A binder for this site has to satisfy two kinds of chemistry at once. The target, a transposase IS200-like domain-containing protein from Bacteroidota, presents an N-terminal loop and a basic strand whose polar groups need partners once water is displaced. Beside them lies a largely helical surface rich in aromatic and aliphatic side chains.

The target sequence is: MQPIQPLENEKYYHIYNRGINSDLLFKENSNYEYFLKLYDLHIEPMAETYAWCLMKNHFHFLIRIKDKEEIKTENVIQPSQSFSNLFNAYTKAFNKKYNRHGALFERPFKRKGIENENYFQNLIAYIHNNPVHHSICEHPLQYPWSSYISCISNKPTKLKRKEVMKLFGDIENFKYVHELKSNDVSIDTFF

The starting design, a helical minibinder of 94 residues, is: MSEFEEAEEKLAAILRKARRSGEISPEDLALLDELFDAQAQGRLPAKFIEDAARRAGIGPEELREVFELAYREATTEEQRENIRWQRLYLGFSR

The predicted pose of the binder on its target:
Amino acid sequence: MQPIQPLENEKYYHIYNRGINSDLLFKENSNYEYFLKLYDLHIEPMAETYAWCLMKNHFHFLIRIKDKEEIKTENVIQPSQSFSNLFNAYTKAFNKKYNRHGALFERPFKRKGIENENYFQNLIAYIHNNPVHHSICEHPLQYPWSSYISCISNKPTKLKRKEVMKLFGDIENFKYVHELKSNDVSIDTFF
Amino acid sequence: MSEFEEAEEKLAAILRKARRSGEISPEDLALLDELFDAQAQGRLPAKFIEDAARRAGIGPEELREVFELAYREATTEEQRENIRWQRLYLGFSR
């Protein structure tokens, strides 16, 4: 079995994982909020975020690891350790709150490298449509725990919204492609 | 043969067999899932699937057909989800 390769600076990754034994990662709204707070603390210094979605028992992020020169010196650790720190901190709080023991997340977390930027548009739309794909809602706007709302809002965000919009051309095409993917479940599922 | 090349050849063998027979066995589905999971864990290169397809001598359309077959034959939601993500990464969705 090959060793896990390091997360490389300036590379793009689909980061995802699920709860061990398909267990819930999020039981209530405050859990989602706390996870995102820990993400801001541990990951935002090391990465640019393009899309995300938090489902009850799994999550997805599309990120770029920052250039080494862009990372603040006080947070000089390997990018994968930043994710481990996030997951460990969340697990500790979750276990304490619910009187639980042991691992919460499957290990190791998934870190699929993305080397073809031509697929970023489709990947972003797929991440935002994950709740639709899992029959939780009918449109990405209806799901509060994804970056879809941040993409279409004017409120300040740490999301690379400007870069995401450039990939789609404009907000109208962004919405069109997302709605196409929402309604195209049968084709996307059964190619 | 390096460990990457061994994994590449295992996938290439599955691809050739599926192309020839139009079927994919439960044993091969399990091996596919192991290889996809290893890639997702960062244990195999990002272009592992493309390299295996090249080694197998199959083009993108044949690869799409094999993964569609694998999706239909998958027996767990985990297998189906992993195959769906691979199809997306390879550009097989609209």

All structures and binding outcomes here are computed predictions, not measurements.

## Round 1: Ala40 to Gln

The Ala40 to Gln variant's affinity for the target is estimated to be far lower than that of the running best, for now the starting design. Ala40, in the binder's second helix, rests against target Lys110 and shares a backbone-to-backbone hydrogen bond with target Arg111. With glutamine, the binder cannot be placed reliably. Where backbones approach this closely, there may be little room for a longer side chain.

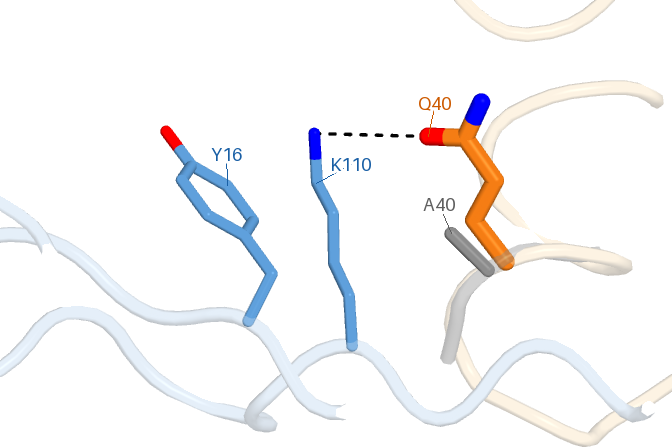
Binder Ala40 (gray) to Gln (orange), with target Tyr16 and Lys110 in blue. In every panel, a dashed line is a polar contact in that particular model; only those that persist from model to model count as bonds in the text.

## Round 2: Gly91 to Asn

Should the binder carry Gly91 to Asn, its predicted affinity will fall sharply. This loop glycine only grazes target Tyr119, and asparagine finds no consistent partner. Nearby, binder Arg87 gains a salt bridge to target Asp188 and binder Phe92 meets target Tyr119 and Asn122, but binder Tyr89 loses its packing against target His14. The loop may need glycine's flexibility to seat its neighbours.

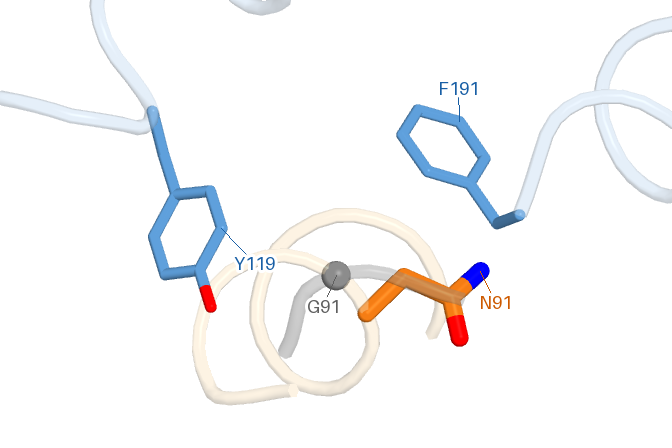
Binder Gly91 to Asn, with target Tyr119 and Phe191.

## Round 3: Tyr89 to Leu

In silico, the Tyr89 to Leu variant's affinity declines steeply relative to the running best. Tyr89, in the binder's fifth helix, hydrogen-bonds to target His14 and lies against His14, Lys112 and Ile114. Leucine offers neither the hydroxyl nor the flat ring, and no convincing complex emerges. This substitution alone cannot tell us which loss matters more.

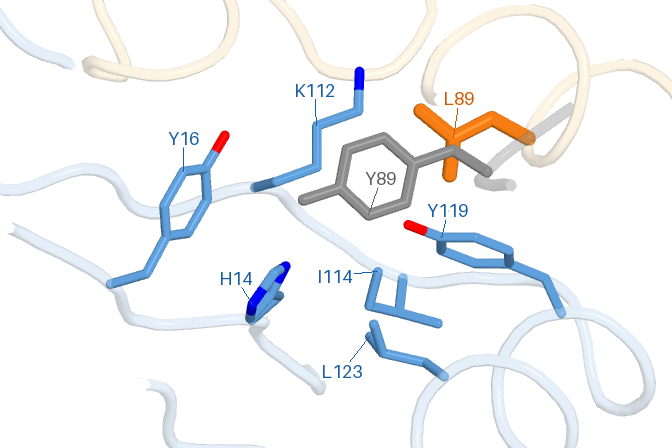
Binder Tyr89 to Leu, with target residues including His14, Lys112 and Ile114.

## Round 4: Trp85 to Phe

The Trp85 to Phe variant is assessed here, and its modelled binding is weaker than that of the running best. From the fifth helix, the binder's tryptophan contacts target His14, His60, Leu123 and Tyr126. Phenylalanine trades Leu123 for Tyr16 and keeps the rest, while a salt bridge between binder Asp37 and target Lys110 disappears. The smaller ring may seat the binder differently, though the contacts do not single out a cause.

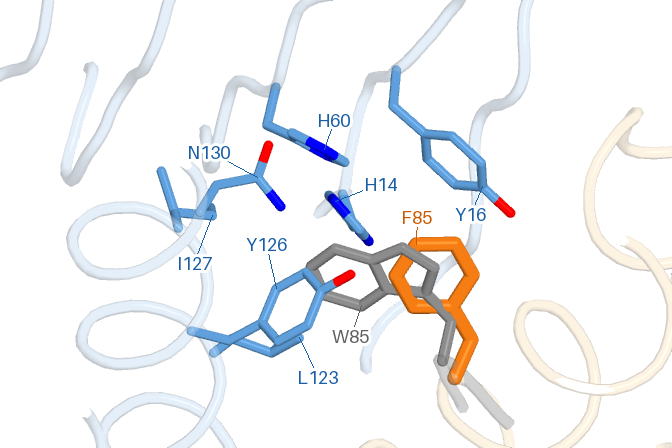
Binder Trp85 to Phe, with target residues including His14, Tyr16, His60, Leu123 and Tyr126.

## Round 5: Gln41 to Val

The Gln41 to Val variant's affinity is estimated to be lower than that of the running best. Both side chains at this second-helix position touch target Pro108 and Lys110. With valine, however, the backbone hydrogen bond to target Arg111 is lost, as is binder Asp37's salt bridge to Lys110. Valine branches right beside the main chain, which could disturb the backbone alignment even while the packing survives.

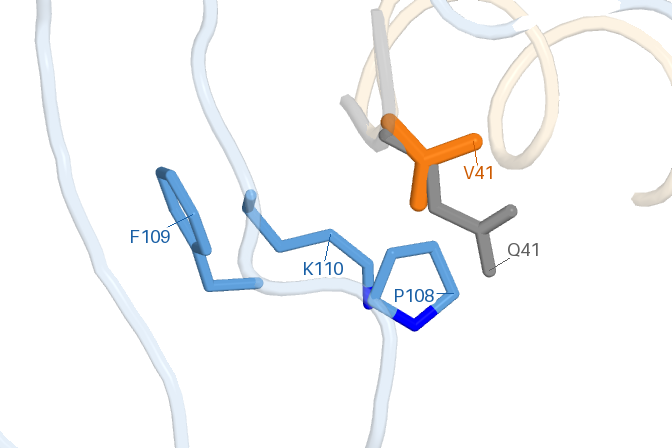
Binder Gln41 to Val, with target Pro108, Phe109 and Lys110.

## Round 6: Phe4 to Leu

Should the binder carry Phe4 to Leu, its affinity is expected to fall a long way. Phe4, in the first helix, leans on Gln2 in the target's N-terminal loop, and the leucine variant has no dependable bound arrangement. A flat ring may suit the glutamine better than a branched chain does, but so modest a contact hardly explains the size of the loss.

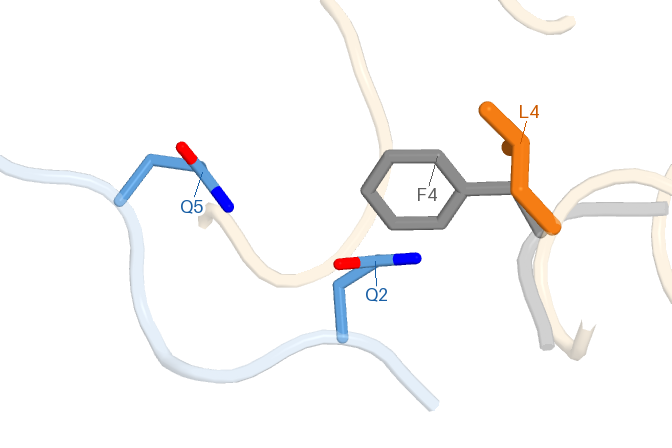
Binder Phe4 to Leu, with target Gln2 and Gln5.

## Round 7: Trp85 to Leu

In silico, the Trp85 to Leu variant's affinity improves over the running best, and the substitution is carried forward. Leucine keeps contact with target His14 and Tyr126, gives up His60 and Leu123, and reaches Tyr16. Phenylalanine also reaches Tyr16 and is also smaller than tryptophan, so neither feature is sufficient. More plausibly, a compact aliphatic group fits among these target rings more comfortably than another rigid ring does.

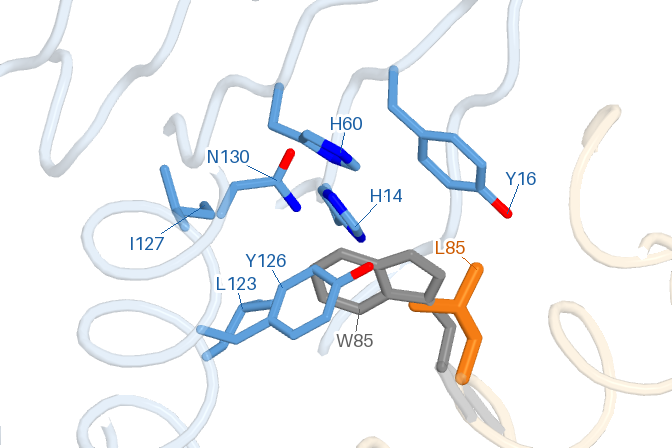
Binder Trp85 to Leu, with target residues including His14, Tyr16, His60, Leu123 and Tyr126.

## Round 8: Arg43 to Thr

For the Arg43 to Thr variant, computed binding is much weaker than that of the running best, which now contains Leu85. The binder's loop arginine lies along target Met1, Gln2 and Ile4 and hydrogen-bonds to the Gln2 backbone. Threonine still touches Gln2 and Ile4 but loses Met1 and the hydrogen bond, presumably for lack of reach. Binder Glu3 also loses a backbone hydrogen bond to Gln2, and binder Tyr89 its packing against target His14.

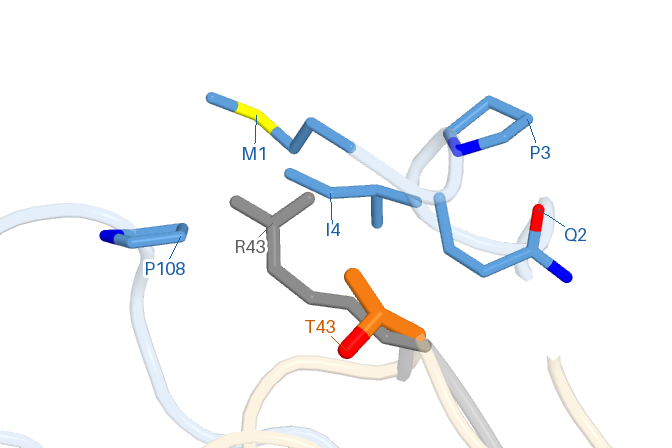
Binder Arg43 to Thr, with target Met1, Gln2, Pro3, Ile4 and Pro108.

## Round 9: Phe4 to Asp

The Phe4 to Asp variant's affinity is estimated to be lower than that of the running best. Aspartate replaces the ring's packing against target Gln2 with a hydrogen bond to the same residue. That polar contact may give partial compensation which leucine cannot supply, but neither replacement matches phenylalanine.

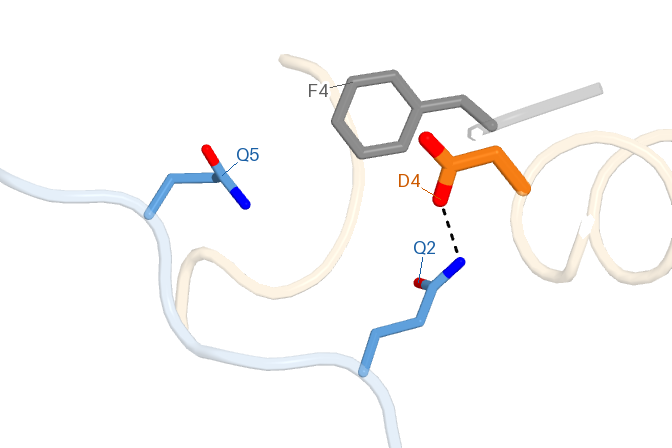
Binder Phe4 to Asp, with target Gln2 and Gln5.

## Round 10: Tyr89 to Phe

Should the binder carry Tyr89 to Phe, its predicted affinity will drop steeply. Without the hydroxyl, the hydrogen bond to target His14 is gone, and the ring leaves His14 and Ile114, keeping Lys112 and meeting Tyr119. The binder shifts, gaining hydrogen bonds from its Gln39 and Glu78 to target Lys112 and Ser22, respectively, while shedding some contacts with target Gln2 and Lys110. Taken with the leucine result, this suggests that hydrophobic bulk is not enough and that the hydroxyl helps hold the binder in register.

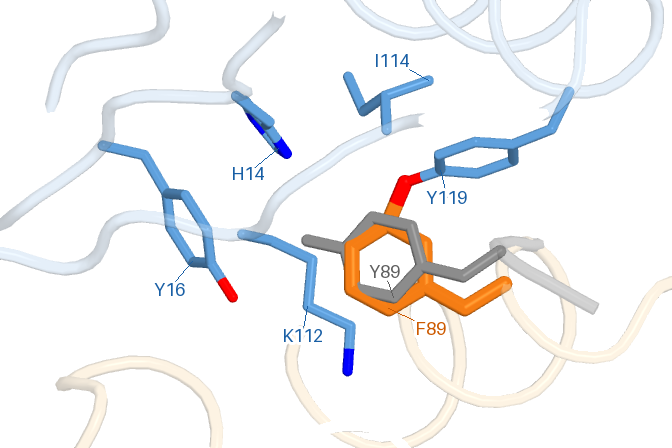
Binder Tyr89 to Phe, with target His14, Tyr16, Lys112, Ile114 and Tyr119.

## Round 11: Leu88 to Phe

In silico, the Leu88 to Phe variant's affinity declines greatly relative to the running best. Leu88, in the fifth helix, nestles against target Asn122, Leu123 and Tyr126. The variant docks differently, with phenylalanine against target Ala125, Tyr126, Asn129, His133 and Lys181 and a backbone hydrogen bond to Lys181. The ring probably does not fit the leucine's niche, so its longer list of neighbours reflects a displaced binder.

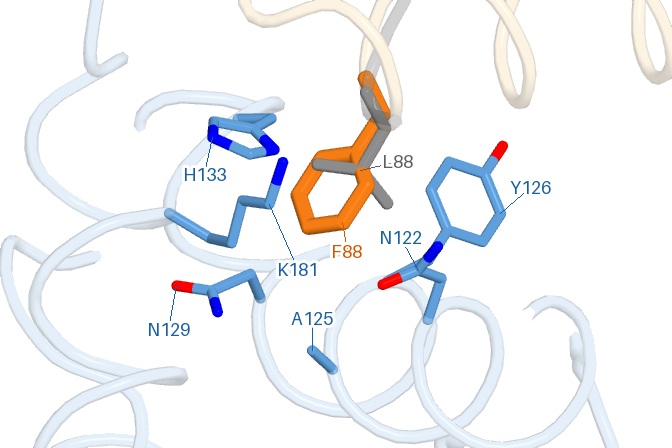
Binder Leu88 to Phe, with the old binder laid onto the new pose and target residues including Asn122, Tyr126, His133 and Lys181.

## Round 12: Gly42 to Ala

Here the Gly42 to Ala variant is assessed, and its predicted binding is far weaker than that of the running best. Gly42, in the loop after the binder's second helix, makes a main-chain hydrogen bond with the backbone of target Gln5. Adding just a methyl group leaves the binder's placement uncertain. Either space is very tight, or the turn requires backbone angles that glycine adopts most readily.

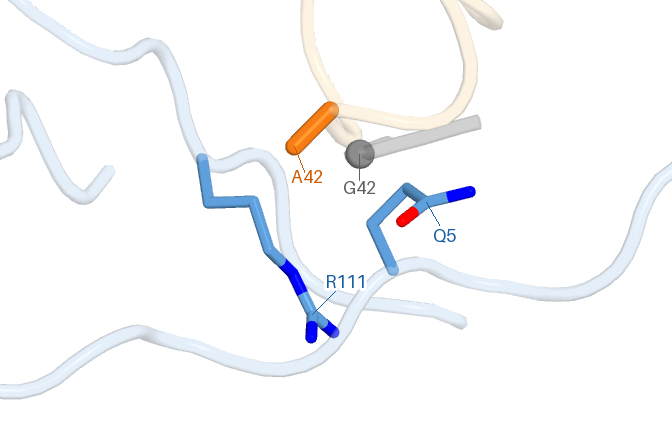
Binder Gly42 to Ala, with target Gln5 and Arg111.

## Round 13: Arg87 to Met

The Arg87 to Met variant's affinity is estimated to be higher than that of the running best, so Met87 is carried forward alongside Leu85. At this fifth-helix position, both side chains lie against target Phe191. With the partner unchanged, the gain probably comes from chemistry: methionine offers the ring a flexible, polarizable, nonpolar surface, with no charged group that needs to stay hydrated.

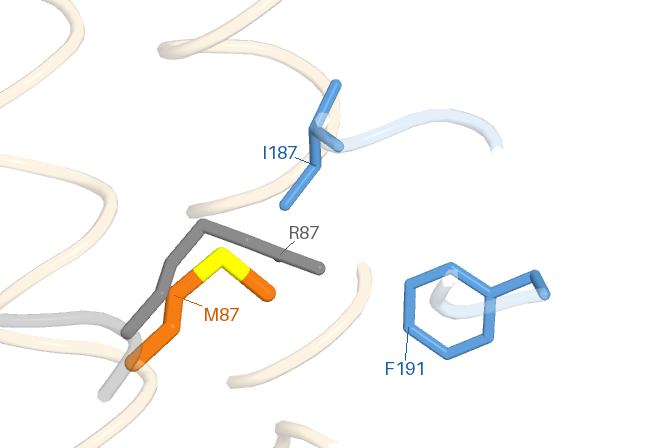
Binder Arg87 to Met, with target Ile187 and Phe191.

## Round 14: Glu3 to Asp

Should the binder carry Glu3 to Asp, its affinity is expected to hold about steady. In the running best, this first-helix glutamate rests against target Gln2, whereas aspartate engages Gln2 through a backbone hydrogen bond. Charge and partner are both preserved, which may explain the even exchange. Glu3 stays.

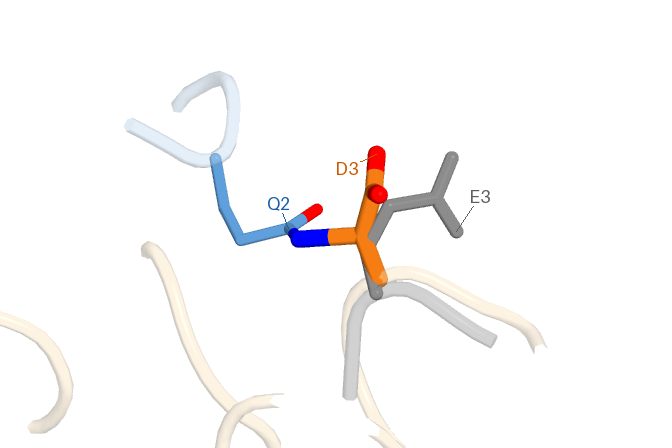
Binder Glu3 to Asp, with target Gln2.

## Round 15: Arg64 to Phe

In silico, the Arg64 to Phe variant's affinity falls far below that of the running best. Arg64, in the binder's fourth helix, only brushes target Phe191. Phenylalanine makes no lasting contact with the target, yet the binder adopts a different pose. The direct contacts do not explain this result.

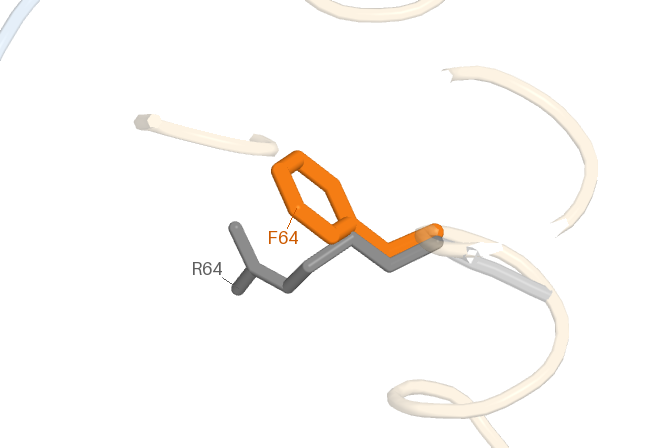
Binder Arg64 to Phe, with the old binder laid onto the new pose and no target residue near enough to draw.

## Round 16: Glu68 to His

For the Glu68 to His variant, modelled binding is on par with that of the running best. Both side chains reach from the fourth helix to touch target Phe191. The contact seems to depend little on the negative charge and to gain nothing clear from an imidazole ring, and Glu68 is retained.

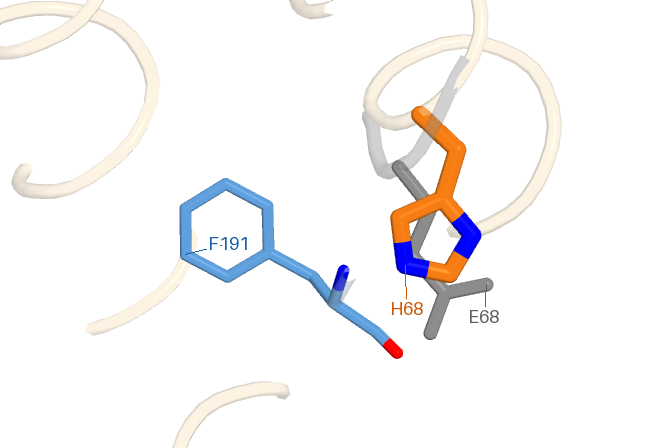
Binder Glu68 to His, with target Phe191.

## Round 17: Gly42 to Trp

The Gly42 to Trp variant's affinity is estimated to be far lower than that of the running best. Glycine lets the binder's loop hydrogen-bond to the backbone of target Gln5, whereas tryptophan yields no trustworthy docking. Since a methyl group and a large indole fare alike, the likely difficulty is having any side chain here at all.

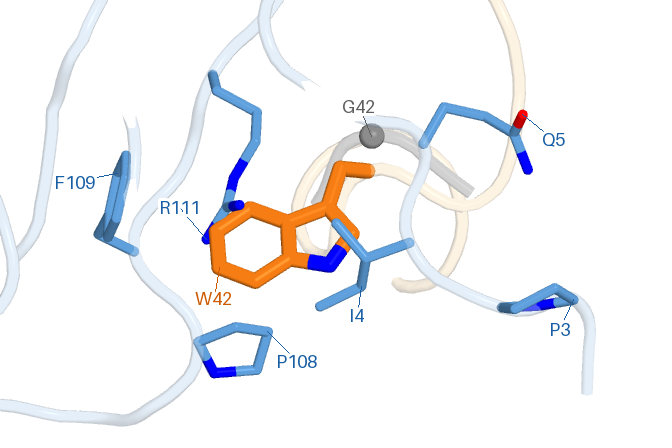
Binder Gly42 to Trp, with the variant laid onto the earlier design's pose and target residues including Ile4, Gln5, Pro108 and Arg111.

## Round 18: Glu81 to Val

Should the binder carry Glu81 to Val, its computed affinity will fall sharply. Glu81, in the fifth helix, lies against target Tyr126 and hydrogen-bonds to it. Valine, short and nonpolar, keeps no stable hold on the target. The pose shifts, binder Gln41 loses its backbone hydrogen bond to target Arg111, and binder Arg43 loses both target Met1 and its bond to the Gln2 backbone. The glutamate may therefore help to orient the whole binder.

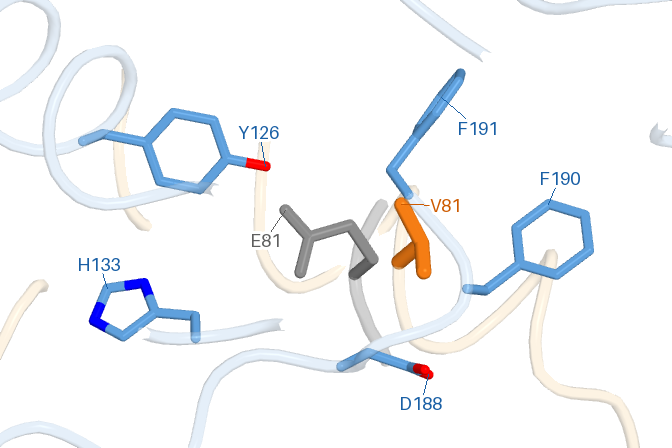
Binder Glu81 to Val, with target Tyr126, His133, Asp188, Phe190 and Phe191.

## The resulting design

The best design overall carries Trp85 to Leu and Arg87 to Met. Its interface is modelled with confidence, and it is predicted to bind far better than the starting design.

Its sequence is: MSEFEEAEEKLAAILRKARRSGEISPEDLALLDELFDAQAQGRLPAKFIEDAARRAGIGPEELREVFELAYREATTEEQRENIRLQMLYLGFSR

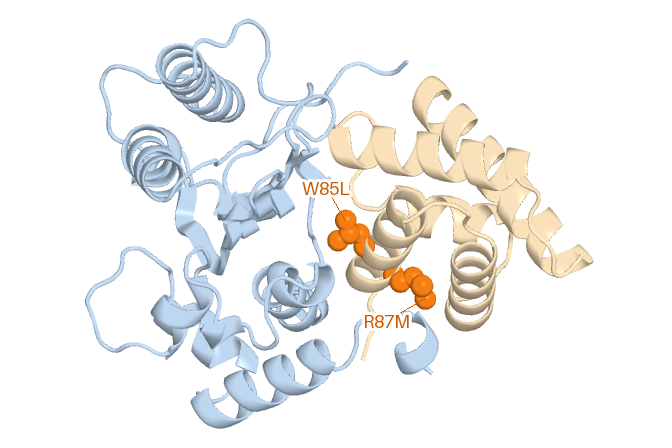
The whole final complex, with the target pale blue, the binder pale orange and the substituted side chains, Leu85 and Met87, as orange spheres.

Along the target's N-terminal loop and basic strand, the predictions favor a close backbone fit. That means a small alanine at binder position 40, glutamine rather than valine at 41 and glycine at 42, preserving the hydrogen bonds to target Arg111 and Gln5. A long arginine at binder position 43 and a phenylalanine ring at 4 are preferred beside target Gln2.

On the aromatic surface, they favor moderately sized nonpolar side chains from the binder's fifth helix: Leu85 among target His14, Tyr16 and Tyr126, Leu88 against target Asn122 and Tyr126, and Met87 against target Phe191. These are best flanked by hydrogen-bonding groups, with binder Tyr89 engaging target His14 and binder Glu81 engaging target Tyr126.

Binder positions 3 and 68 tolerate the replacements tried, whereas Arg64 and Gly91 are best kept despite their slight contact with the target. The predictions argue against aromatic rings at 85 and 88, added bulk at 40 and 42, and removal of the hydrogen-bonding groups at 43, 81 and 89.